Editing an antibody against a tautomerase family protein

The starting design is an antibody Fv whose heavy-chain and light-chain loops sit against a helix and nearby strands and loops of a tautomerase family protein from Alphaproteobacteria.

Target: MKRTKDCVFIQITLNAGRSVEQKKQFYAEVAGSLHRRLGVRMEDVFINLVEVPKENWSFGNGDAQYAAP

Starting design: VH: QVQLPESGPRLVKPSETLSLTCSVSGESIGSPAPWWTWIRQHPGKGLEWIGNILDETVKYYSPSLKTRLTISIDTSKNQFYLRLNSATAADTAVYYCARFRFRIVGPGDFYFIMDVWGQGTTVTVSS VL: DIVMTQSPLSLPVTPGEPASISCRSSQSLLLDEDEASLDWYLQKPGQSPQLLIYLVSIRFSGVPDRFSGSGSGTYFTLKISRVEAEDVGVYYCMQNLQIPYTFGQGTKVEIK

The two are predicted to dock like this:
């Protein structure tokens, strides 16, 4: 990590299971979108990916909407 | 409506470079989310993925073509390109460009789909 | 490389009859317990391919509900509940889990 004062740190929560290749495309998608839309340099985009099982989500009402019946 | 017409020479001699252009209309090639794709279809056979490009710095190539292949993009012309060096008869195919689009398919879930295809252009590699 | 194998390669049908196409991958396409990285395309005569179903079972916009997809792991099925004349063409399965992305050989559906 060479430049910290200009860095954009993004922590993204995803469901586990995507392949390494799909994650690489996802990182490129995020960094590329920031570059194209906002002019952020690609090398200044730092992504921490946090993978979770689906039951770790609650989308309101105290429910686990992804949990199996 | 997004359209992806392909263009370029229909006949290429062996050992020459196959060069094609995909002209994107109906959206900016620099739109968020899309990757631009080349795919080919050999005579009487199925489809073969060639490669993807997001921008001039992020590209993925089929390993079998990688040593001969260049995919490039020109956002000012709204075009992306295919160059395949050292063409052989095995490169005879219909060439398609396509949009490989990022989608959120649920909270914490994403996927990529080829949702728009060009009409295809036939390239014959023959002496 | 992940090899995609379709069966049958040719499928003559009578309009109004159901049709079923299978696709097998040489490796698991699972993303998680519920999802796999498997798509279906239709190439109608004289046209380019068009997306039909993605993530095994999700119909793309404008695709009629007579089309359905199912399967998991390494074995997948596309079903047409009642074939119509406009459904003729070549059907391809595709994995986009890892590079190189690969297609099945195609299944030609035609009216007999």
């Amino acid at each position: 990590m060479k430049r910290t004062k200009d860095c954009v740190f993004i922590q993204i929560t995803l469901n586990a299971g995507r392949s390494v290749e799909q994650k690489k495309q996802f990182y490129a998608e995020v960094a590329g979108s920031l570059h194209r839309r906002l002019g952020v340099r690609m090398e200044d985009v730092f992504i921490n990916l946090v993978e979770v099982p689906k039951e770790n989500w609650s989308f309101g009402n105290g429910d686990a909407q992804y949990a199996a019946p | 409506q997004v359209q992806l017409p392909e263009s370029g020479p229909r006949l290429v001699k062996p050992s020459e470079t196959l060069s094609l252009t995909c002209s994107v209309s109906g959206e900016s090639i620099g739109s968020p989310a899309p990757w631009w794709t080349w795919i080919r279809q050999h005579p009487g056979k199925g489809l073969e993925w060639i490669g993807n490009i997001l921008d001039e710095t992020v590209k993925y190539y089929s390993p079998s073509l990688k040593t001969r292949l260049t995919i490039s993009i020109d956002t000012s012309k709204n075009q992306f390109y295919l160059r395949l060096n050292s063409a052989t008869a095995a490169d005879t195919a219909v060439y398609y460009c396509a949009r490989f689009r990022f989608r959120i398919v649920g909270p914490g879930d994403f996927y990529f789909i080829m949702d728009v295809w060009g009409q295809g252009t036939t390239v014959t590699v023959s002496s | 490389d992940i090899v995609m194998t379709q069966s049958p390669l040719s499928l003559p049908v009578t309009p109004g009859e159901p049709a079923s196409i299978s696709c097998r991958s040489s490796q698991s396409l699972l993303l998680d317990e519920d999802e796999a990285s498997l798509d279906w395309y239709l190439q109608k005569p004289g046209q380019s391919p068009q997306l039909l179903i993605y993530l095994v079972s999700i119909r793309f916009s404008g695709v009629p509900d007579r089309f359905s997809g199912s399967g998991s792991g390494t074995y997948f099925t596309l079903k047409i509940s009642r074939v119509e004349a406009e459904d003729v063409g070549v059907y391809y399965c595709m994995q986009n889990l890892q590079i190189p992305y690969t297609f099945g050989q195609g299944t030609k559906v035609e009216i007999k």

Numbering runs sequentially along each chain, without an antibody scheme. All structures and binding changes here are computed, and none is measured in the lab.

The third heavy-chain loop reaches target Asn15, Arg18 and Phe26, while heavy-chain Trp35 lies against the helix at target Gln25, Ala28 and Glu29. Light-chain loops meet target Ser19, Glu21 and Gln22. This design is the first running best.

1. Q: What follows from heavy-chain proline 32 to arginine and light-chain tyrosine 101 to tryptophan? A: The pair is predicted to be neutral, so the running best stays. Position 32 trades contact with target Arg37 for Met42. Trp101 loses tyrosine's hydrogen bond to target Gln25, while heavy-chain Phe112 gains packing on target Phe26. Gains and losses may cancel.

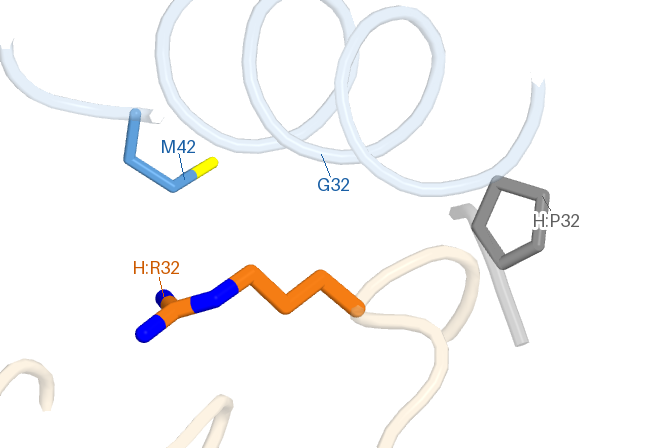
Heavy-chain proline 32 to arginine near target Gly32 and Met42, with the old binder laid onto the new pose, the old side chain gray, the new orange and target residues blue. Here and below, any dashes link polar atoms that lie close in one sampled model; the text counts only contacts that most of the models share.

2. Q: How about heavy-chain tyrosine 60 to alanine, with light-chain leucine 31 to tyrosine and tyrosine 101 to phenylalanine? A: This mutant is expected to be a weaker binder and is dropped. Its pose is too uncertain to read. Both original tyrosines meet target Gln25, so losing the ring at 60 and the hydroxyl at 101 may leave it poorly held. Position 31 also adds bulk beside target Arg18.

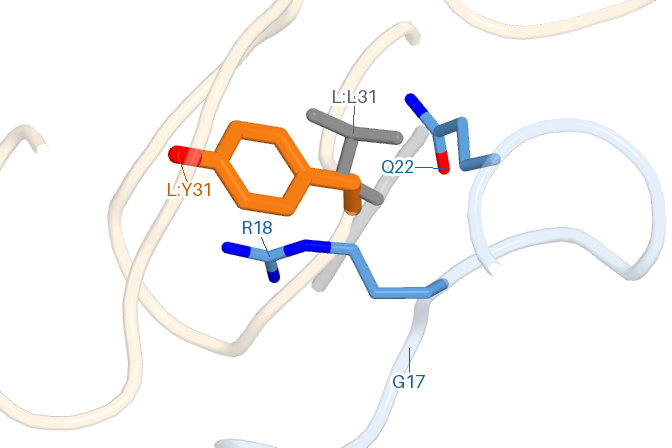
Light-chain leucine 31 to tyrosine beside target Gly17, Arg18 and Gln22.

3. Q: What of heavy-chain tyrosine 60 to phenylalanine, phenylalanine 100 to arginine and proline 107 to glycine? A: The set is predicted to be deleterious and is discarded. No reliable pose emerges. Tyr60 and, faintly, Phe100 touch target Gln25. Pro107 rests on target Phe59 and Tyr66, and glycine would remove that packing and perhaps loosen the loop.

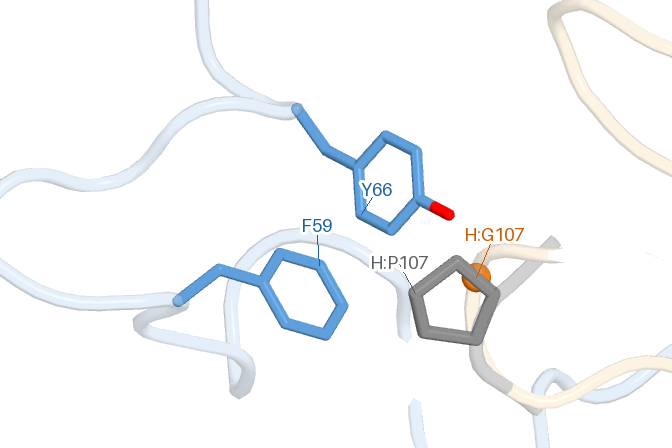
Heavy-chain proline 107 to glycine near target Phe59 and Tyr66.

4. Q: Suppose we take heavy-chain phenylalanine 102 to leucine and glycine 108 to glutamine, plus light-chain asparagine 96 to glycine? A: These edits are expected to reduce affinity and are not kept. The new contacts are uncertain. Phe102 covers target Phe26 and Glu29, while Asn96 only grazes target Gln22. Gly108 hydrogen bonds backbone to backbone with target Asn15, a close approach that a side chain might obstruct.

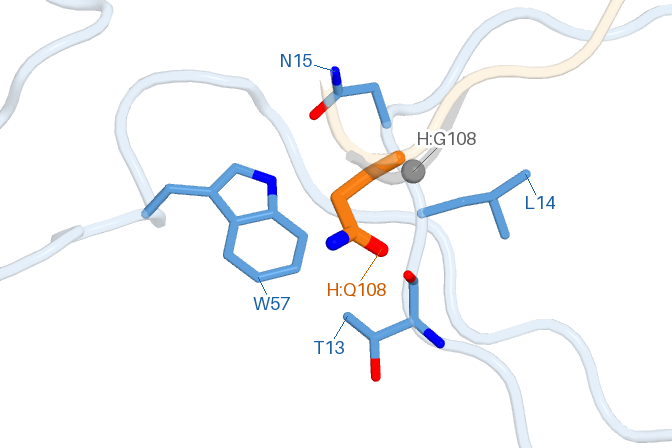
Heavy-chain glycine 108 to glutamine near target Thr13, Leu14, Asn15 and Trp57.

5. Q: What happens with heavy-chain glycine 108 to arginine, alongside light-chain leucine 97 to arginine and tyrosine 101 to tryptophan? A: A weaker binder is expected, and the running best stands. The mutant has no dependable pose. Trp101 has already appeared in a neutral mutant, so suspicion falls on the arginines, which put long, charged side chains at backbone contacts with target Asn15 and Ser19.

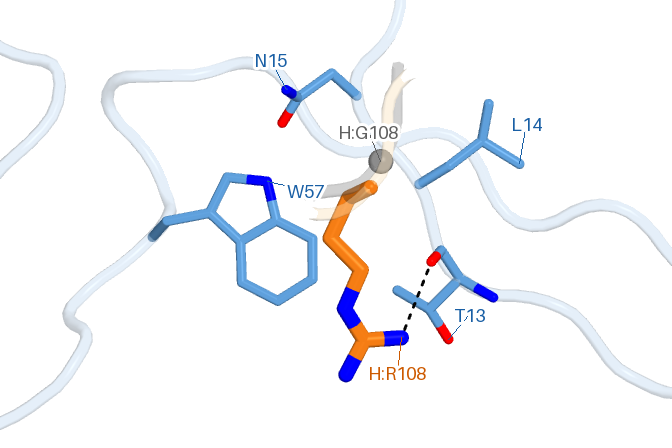
Heavy-chain glycine 108 to arginine near target Thr13, Leu14, Asn15 and Trp57.

6. Q: And heavy-chain leucine 54 to isoleucine and glycine 108 to phenylalanine, with light-chain asparagine 96 to leucine? A: This combination is predicted to be deleterious and is set aside. Its placement is unresolved. Isoleucine may fit differently against target Ala28, but the recurring edit is at 108. Polar, charged and aromatic replacements all accompany losses, hinting at a lack of room.

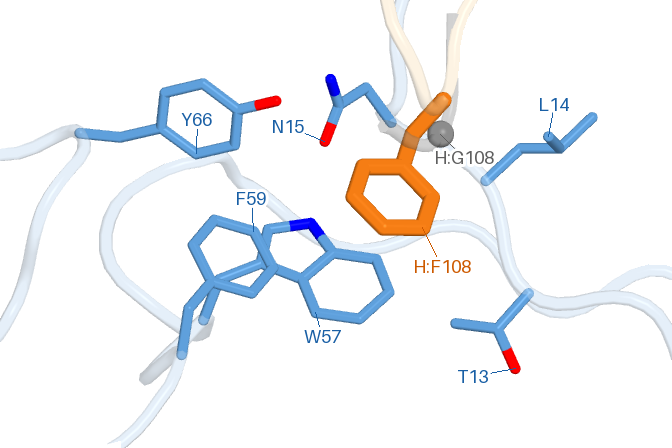
Heavy-chain glycine 108 to phenylalanine near target Asn15, Trp57, Phe59 and Tyr66.

7. Q: What comes of heavy-chain proline 107 to serine and phenylalanine 110 to isoleucine, plus light-chain leucine 97 to methionine? A: The mutant is expected to be a much weaker binder and is dropped. No pose can be trusted. Phe110 nestles among target Leu14, Arg18, Gln22 and Phe26, a space that the smaller, branched isoleucine may fill poorly. The packing of Pro107 and Leu97 is also at risk.

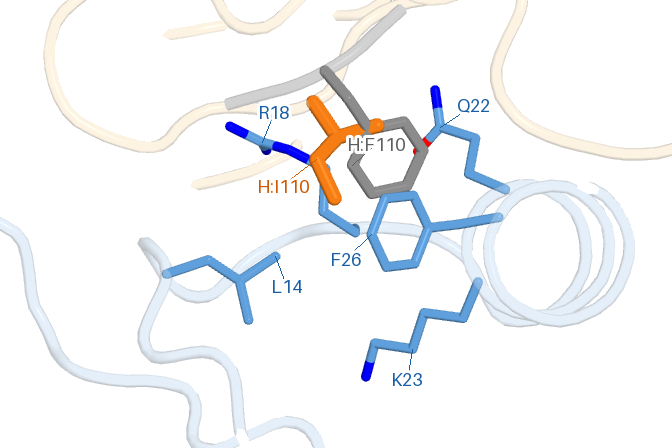
Heavy-chain phenylalanine 110 to isoleucine among target Leu14, Arg18, Gln22 and Phe26.

8. Q: How do heavy-chain proline 32 to aspartate, glycine 108 to arginine and phenylalanine 110 to isoleucine fare? A: They are expected to reduce affinity, so none is carried forward. Aspartate could in principle pair with target Arg37, which Pro32 touches, but the pose is too doubtful to tell. The other edits disturb the loop at target Asn15 and Phe26.

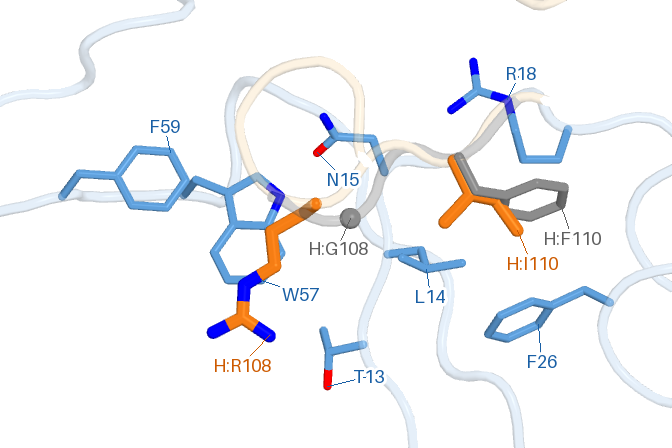
Heavy-chain phenylalanine 110 to isoleucine and glycine 108 to arginine near target Leu14, Asn15, Arg18 and Phe26.

9. Q: What about heavy-chain glycine 30 to glutamine and proline 32 to glutamine, with light-chain aspartate 32 to leucine? A: The predicted effect is neutral, leaving the running best unchanged. Gln30 keeps the backbone hydrogen bond to target Arg36 and adds packing, while heavy-chain Gln32 lets go of target Arg37. Light-chain Leu32 replaces a salt bridge to target Lys54 with packing on Ala16 and Lys54. Light-chain Glu35 takes up that bridge, perhaps compensating.

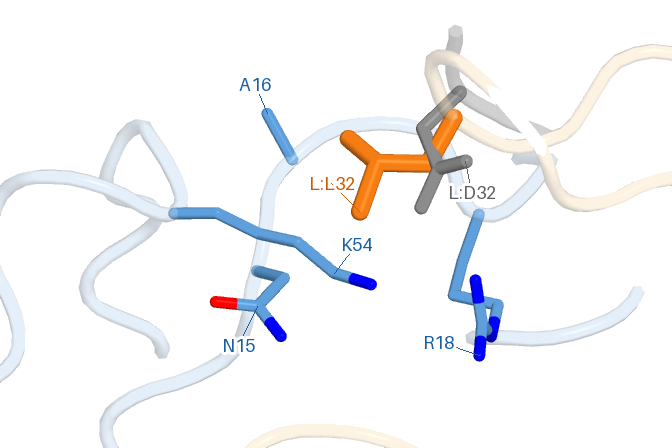
Light-chain aspartate 32 to leucine near target Ala16 and Lys54.

10. Q: Where do heavy-chain glycine 30 to tryptophan and glycine 106 to arginine, plus light-chain leucine 97 to glutamine, lead? A: They are expected to enhance affinity, and this mutant becomes the running best. Trp30 lies against target Arg36 in place of a backbone hydrogen bond. Arg106 packs on target Tyr66 as heavy-chain Pro107 stops doing so, though it nears the like charge of target Lys54. Gln97 keeps only the backbone bond to target Ser19, and light-chain Glu35 loses its salt bridge to target Arg18. The added packing may outweigh these costs, but no edit is tested alone.

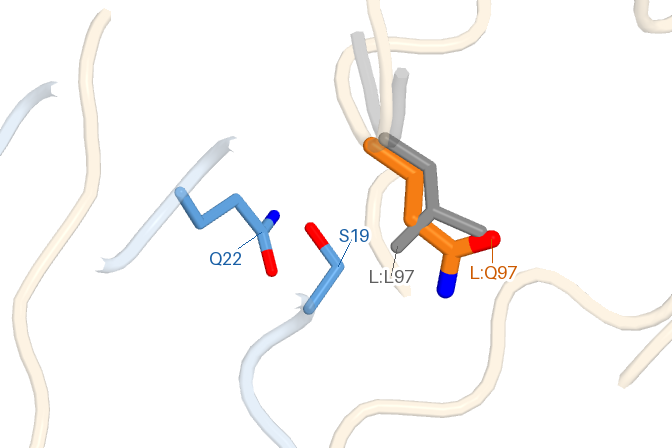
Light-chain leucine 97 to glutamine beside target Ser19 and Gln22.

11. Q: What results from heavy-chain isoleucine 29 to glutamine, alanine 33 to tyrosine and phenylalanine 110 to asparagine? A: The set is predicted to be strongly deleterious and is discarded. It yields no credible pose. Ile29 makes a backbone bond to target Arg36, and Ala33 skims target Glu29 and Arg36, where a ring might crowd. Small, polar asparagine seems a poor substitute for Phe110 against target Leu14 and Phe26.

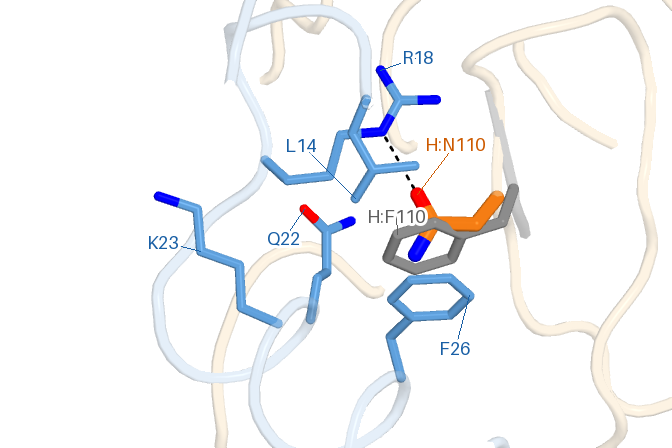
Heavy-chain phenylalanine 110 to asparagine among target Leu14, Arg18, Gln22 and Phe26.

12. Q: What if heavy-chain arginine 106 to proline accompanies glycine 108 to serine? A: A far weaker binder is expected, so the running best holds. The pose is unreliable. Proline removes the like charge near target Lys54, but it also gives up arginine's reach to target Tyr66 and restricts the backbone. Even serine may be too large at 108.

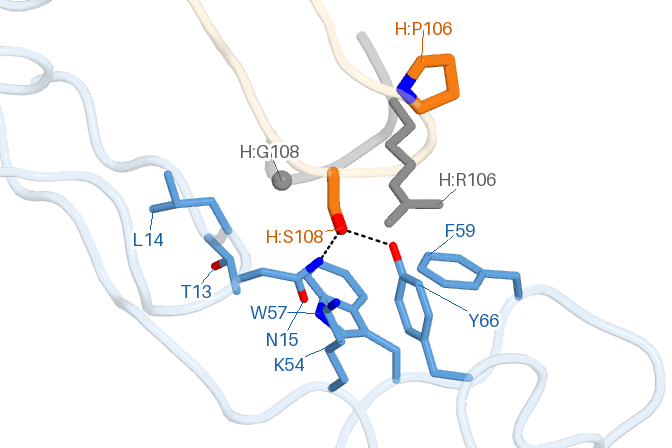
Heavy-chain glycine 108 to serine and arginine 106 to proline near target Asn15, Lys54 and Tyr66.

13. Q: How does the design take heavy-chain alanine 33 to leucine, phenylalanine 102 to tyrosine and arginine 106 to serine? A: These edits are expected to reduce affinity sharply and are dropped. New contacts cannot be assigned. Leucine may crowd the target helix near Glu29, tyrosine brings a hydroxyl toward target Phe26, and serine probably forfeits the packing on target Tyr66.

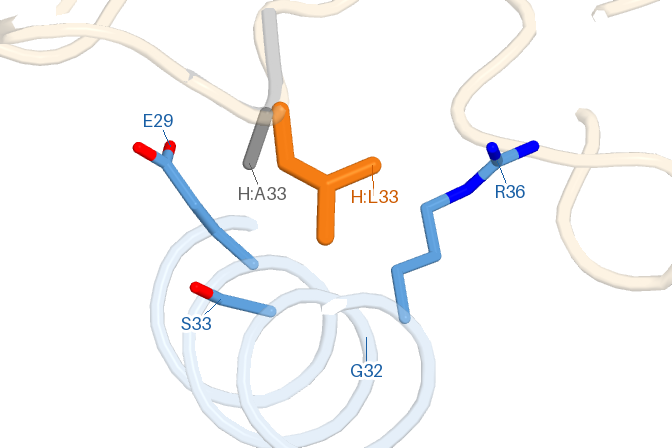
Heavy-chain alanine 33 to leucine near target Glu29, Gly32, Ser33 and Arg36.

14. Q: What do heavy-chain aspartate 55 to serine and light-chain leucine 31 to alanine do? A: The pair is predicted to be beneficial and joins the running best. Asp55 only brushes target Arg36 and Met42, Leu31 rests on target Arg18, and neither replacement makes steady contact. Salt bridges also vanish, from heavy-chain Asp109 to target Arg18 and from light-chain Asp32 to target Lys54. These contacts do not explain the gain.

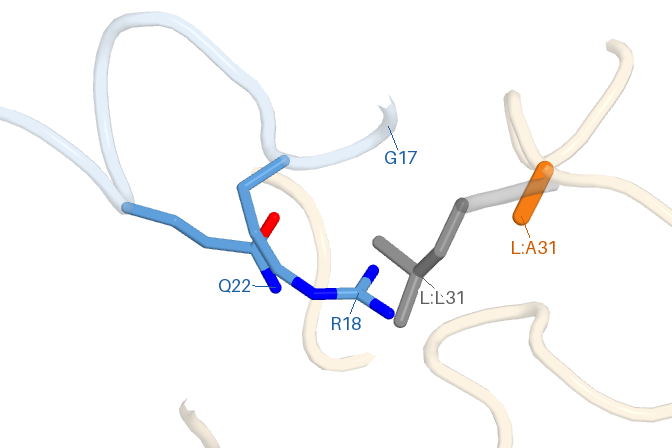
Light-chain leucine 31 to alanine beside target Gly17, Arg18 and Gln22.

15. Q: What is the effect of heavy-chain phenylalanine 100 to lysine, with light-chain asparagine 96 to threonine and isoleucine 99 to phenylalanine? A: This mutant is expected to be a stronger binder and becomes the running best. Lys100 hydrogen bonds to target Gln25, which phenylalanine hardly reached. Phe99 keeps the contacts with target Glu21 and extends over Gln25, while Thr96 preserves a backbone bond to target Gln22. Heavy-chain Leu54 gains a backbone bond to target Arg36. Fuller engagement of Gln25 is a plausible cause, though the edits cannot be separated.

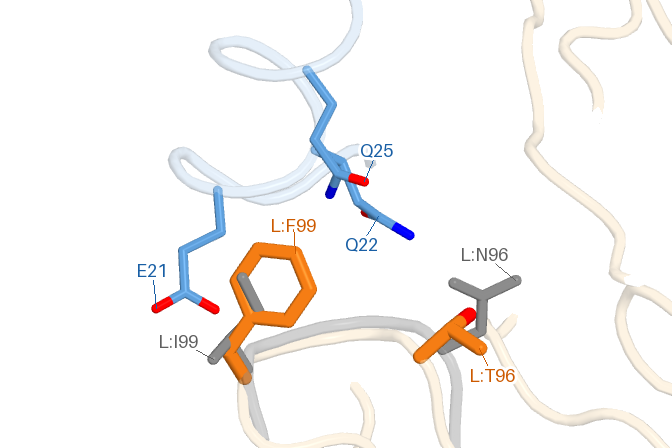
Light-chain isoleucine 99 to phenylalanine and asparagine 96 to threonine near target Glu21, Gln22 and Gln25.

The overall best combines mutants 10, 14 and 15. It is predicted to bind far more strongly than the start, with moderate confidence in its interface.

Final design: VH: QVQLPESGPRLVKPSETLSLTCSVSGESIWSPAPWWTWIRQHPGKGLEWIGNILSETVKYYSPSLKTRLTISIDTSKNQFYLRLNSATAADTAVYYCARKRFRIVRPGDFYFIMDVWGQGTTVTVSS VL: DIVMTQSPLSLPVTPGEPASISCRSSQSLLADEDEASLDWYLQKPGQSPQLLIYLVSIRFSGVPDRFSGSGSGTYFTLKISRVEAEDVGVYYCMQTQQFPYTFGQGTKVEIK

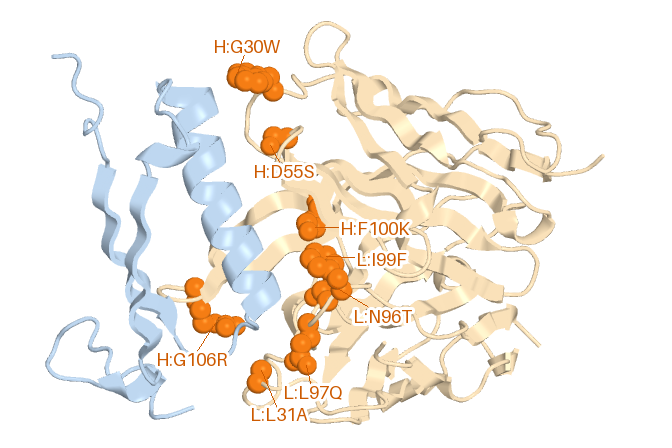
The whole final complex, target pale blue and binder pale orange, with side chains that differ from the start as orange spheres.

What does this target want? The predictions favor aromatic rings at heavy-chain 102 and 110, specifically phenylalanine, against target Phe26. They favor keeping heavy-chain Pro107 by target Phe59 and Gly108 against the Asn15 backbone. Target Gln25 is best served by surrounding it with rings (heavy-chain Trp35, Tyr60 and Phe112, light-chain Phe99) and hydrogen bond partners (heavy-chain Lys100, light-chain Tyr101). At the edges, large side chains at heavy-chain 30 and 106 cover target Arg36 and Tyr66, while several starting salt bridges appear dispensable.

Because edits come in groups, each rule is an inference. Still, the predictions favor avoiding any side chain at heavy-chain 108, smaller residues at 110 and extra bulk at 33.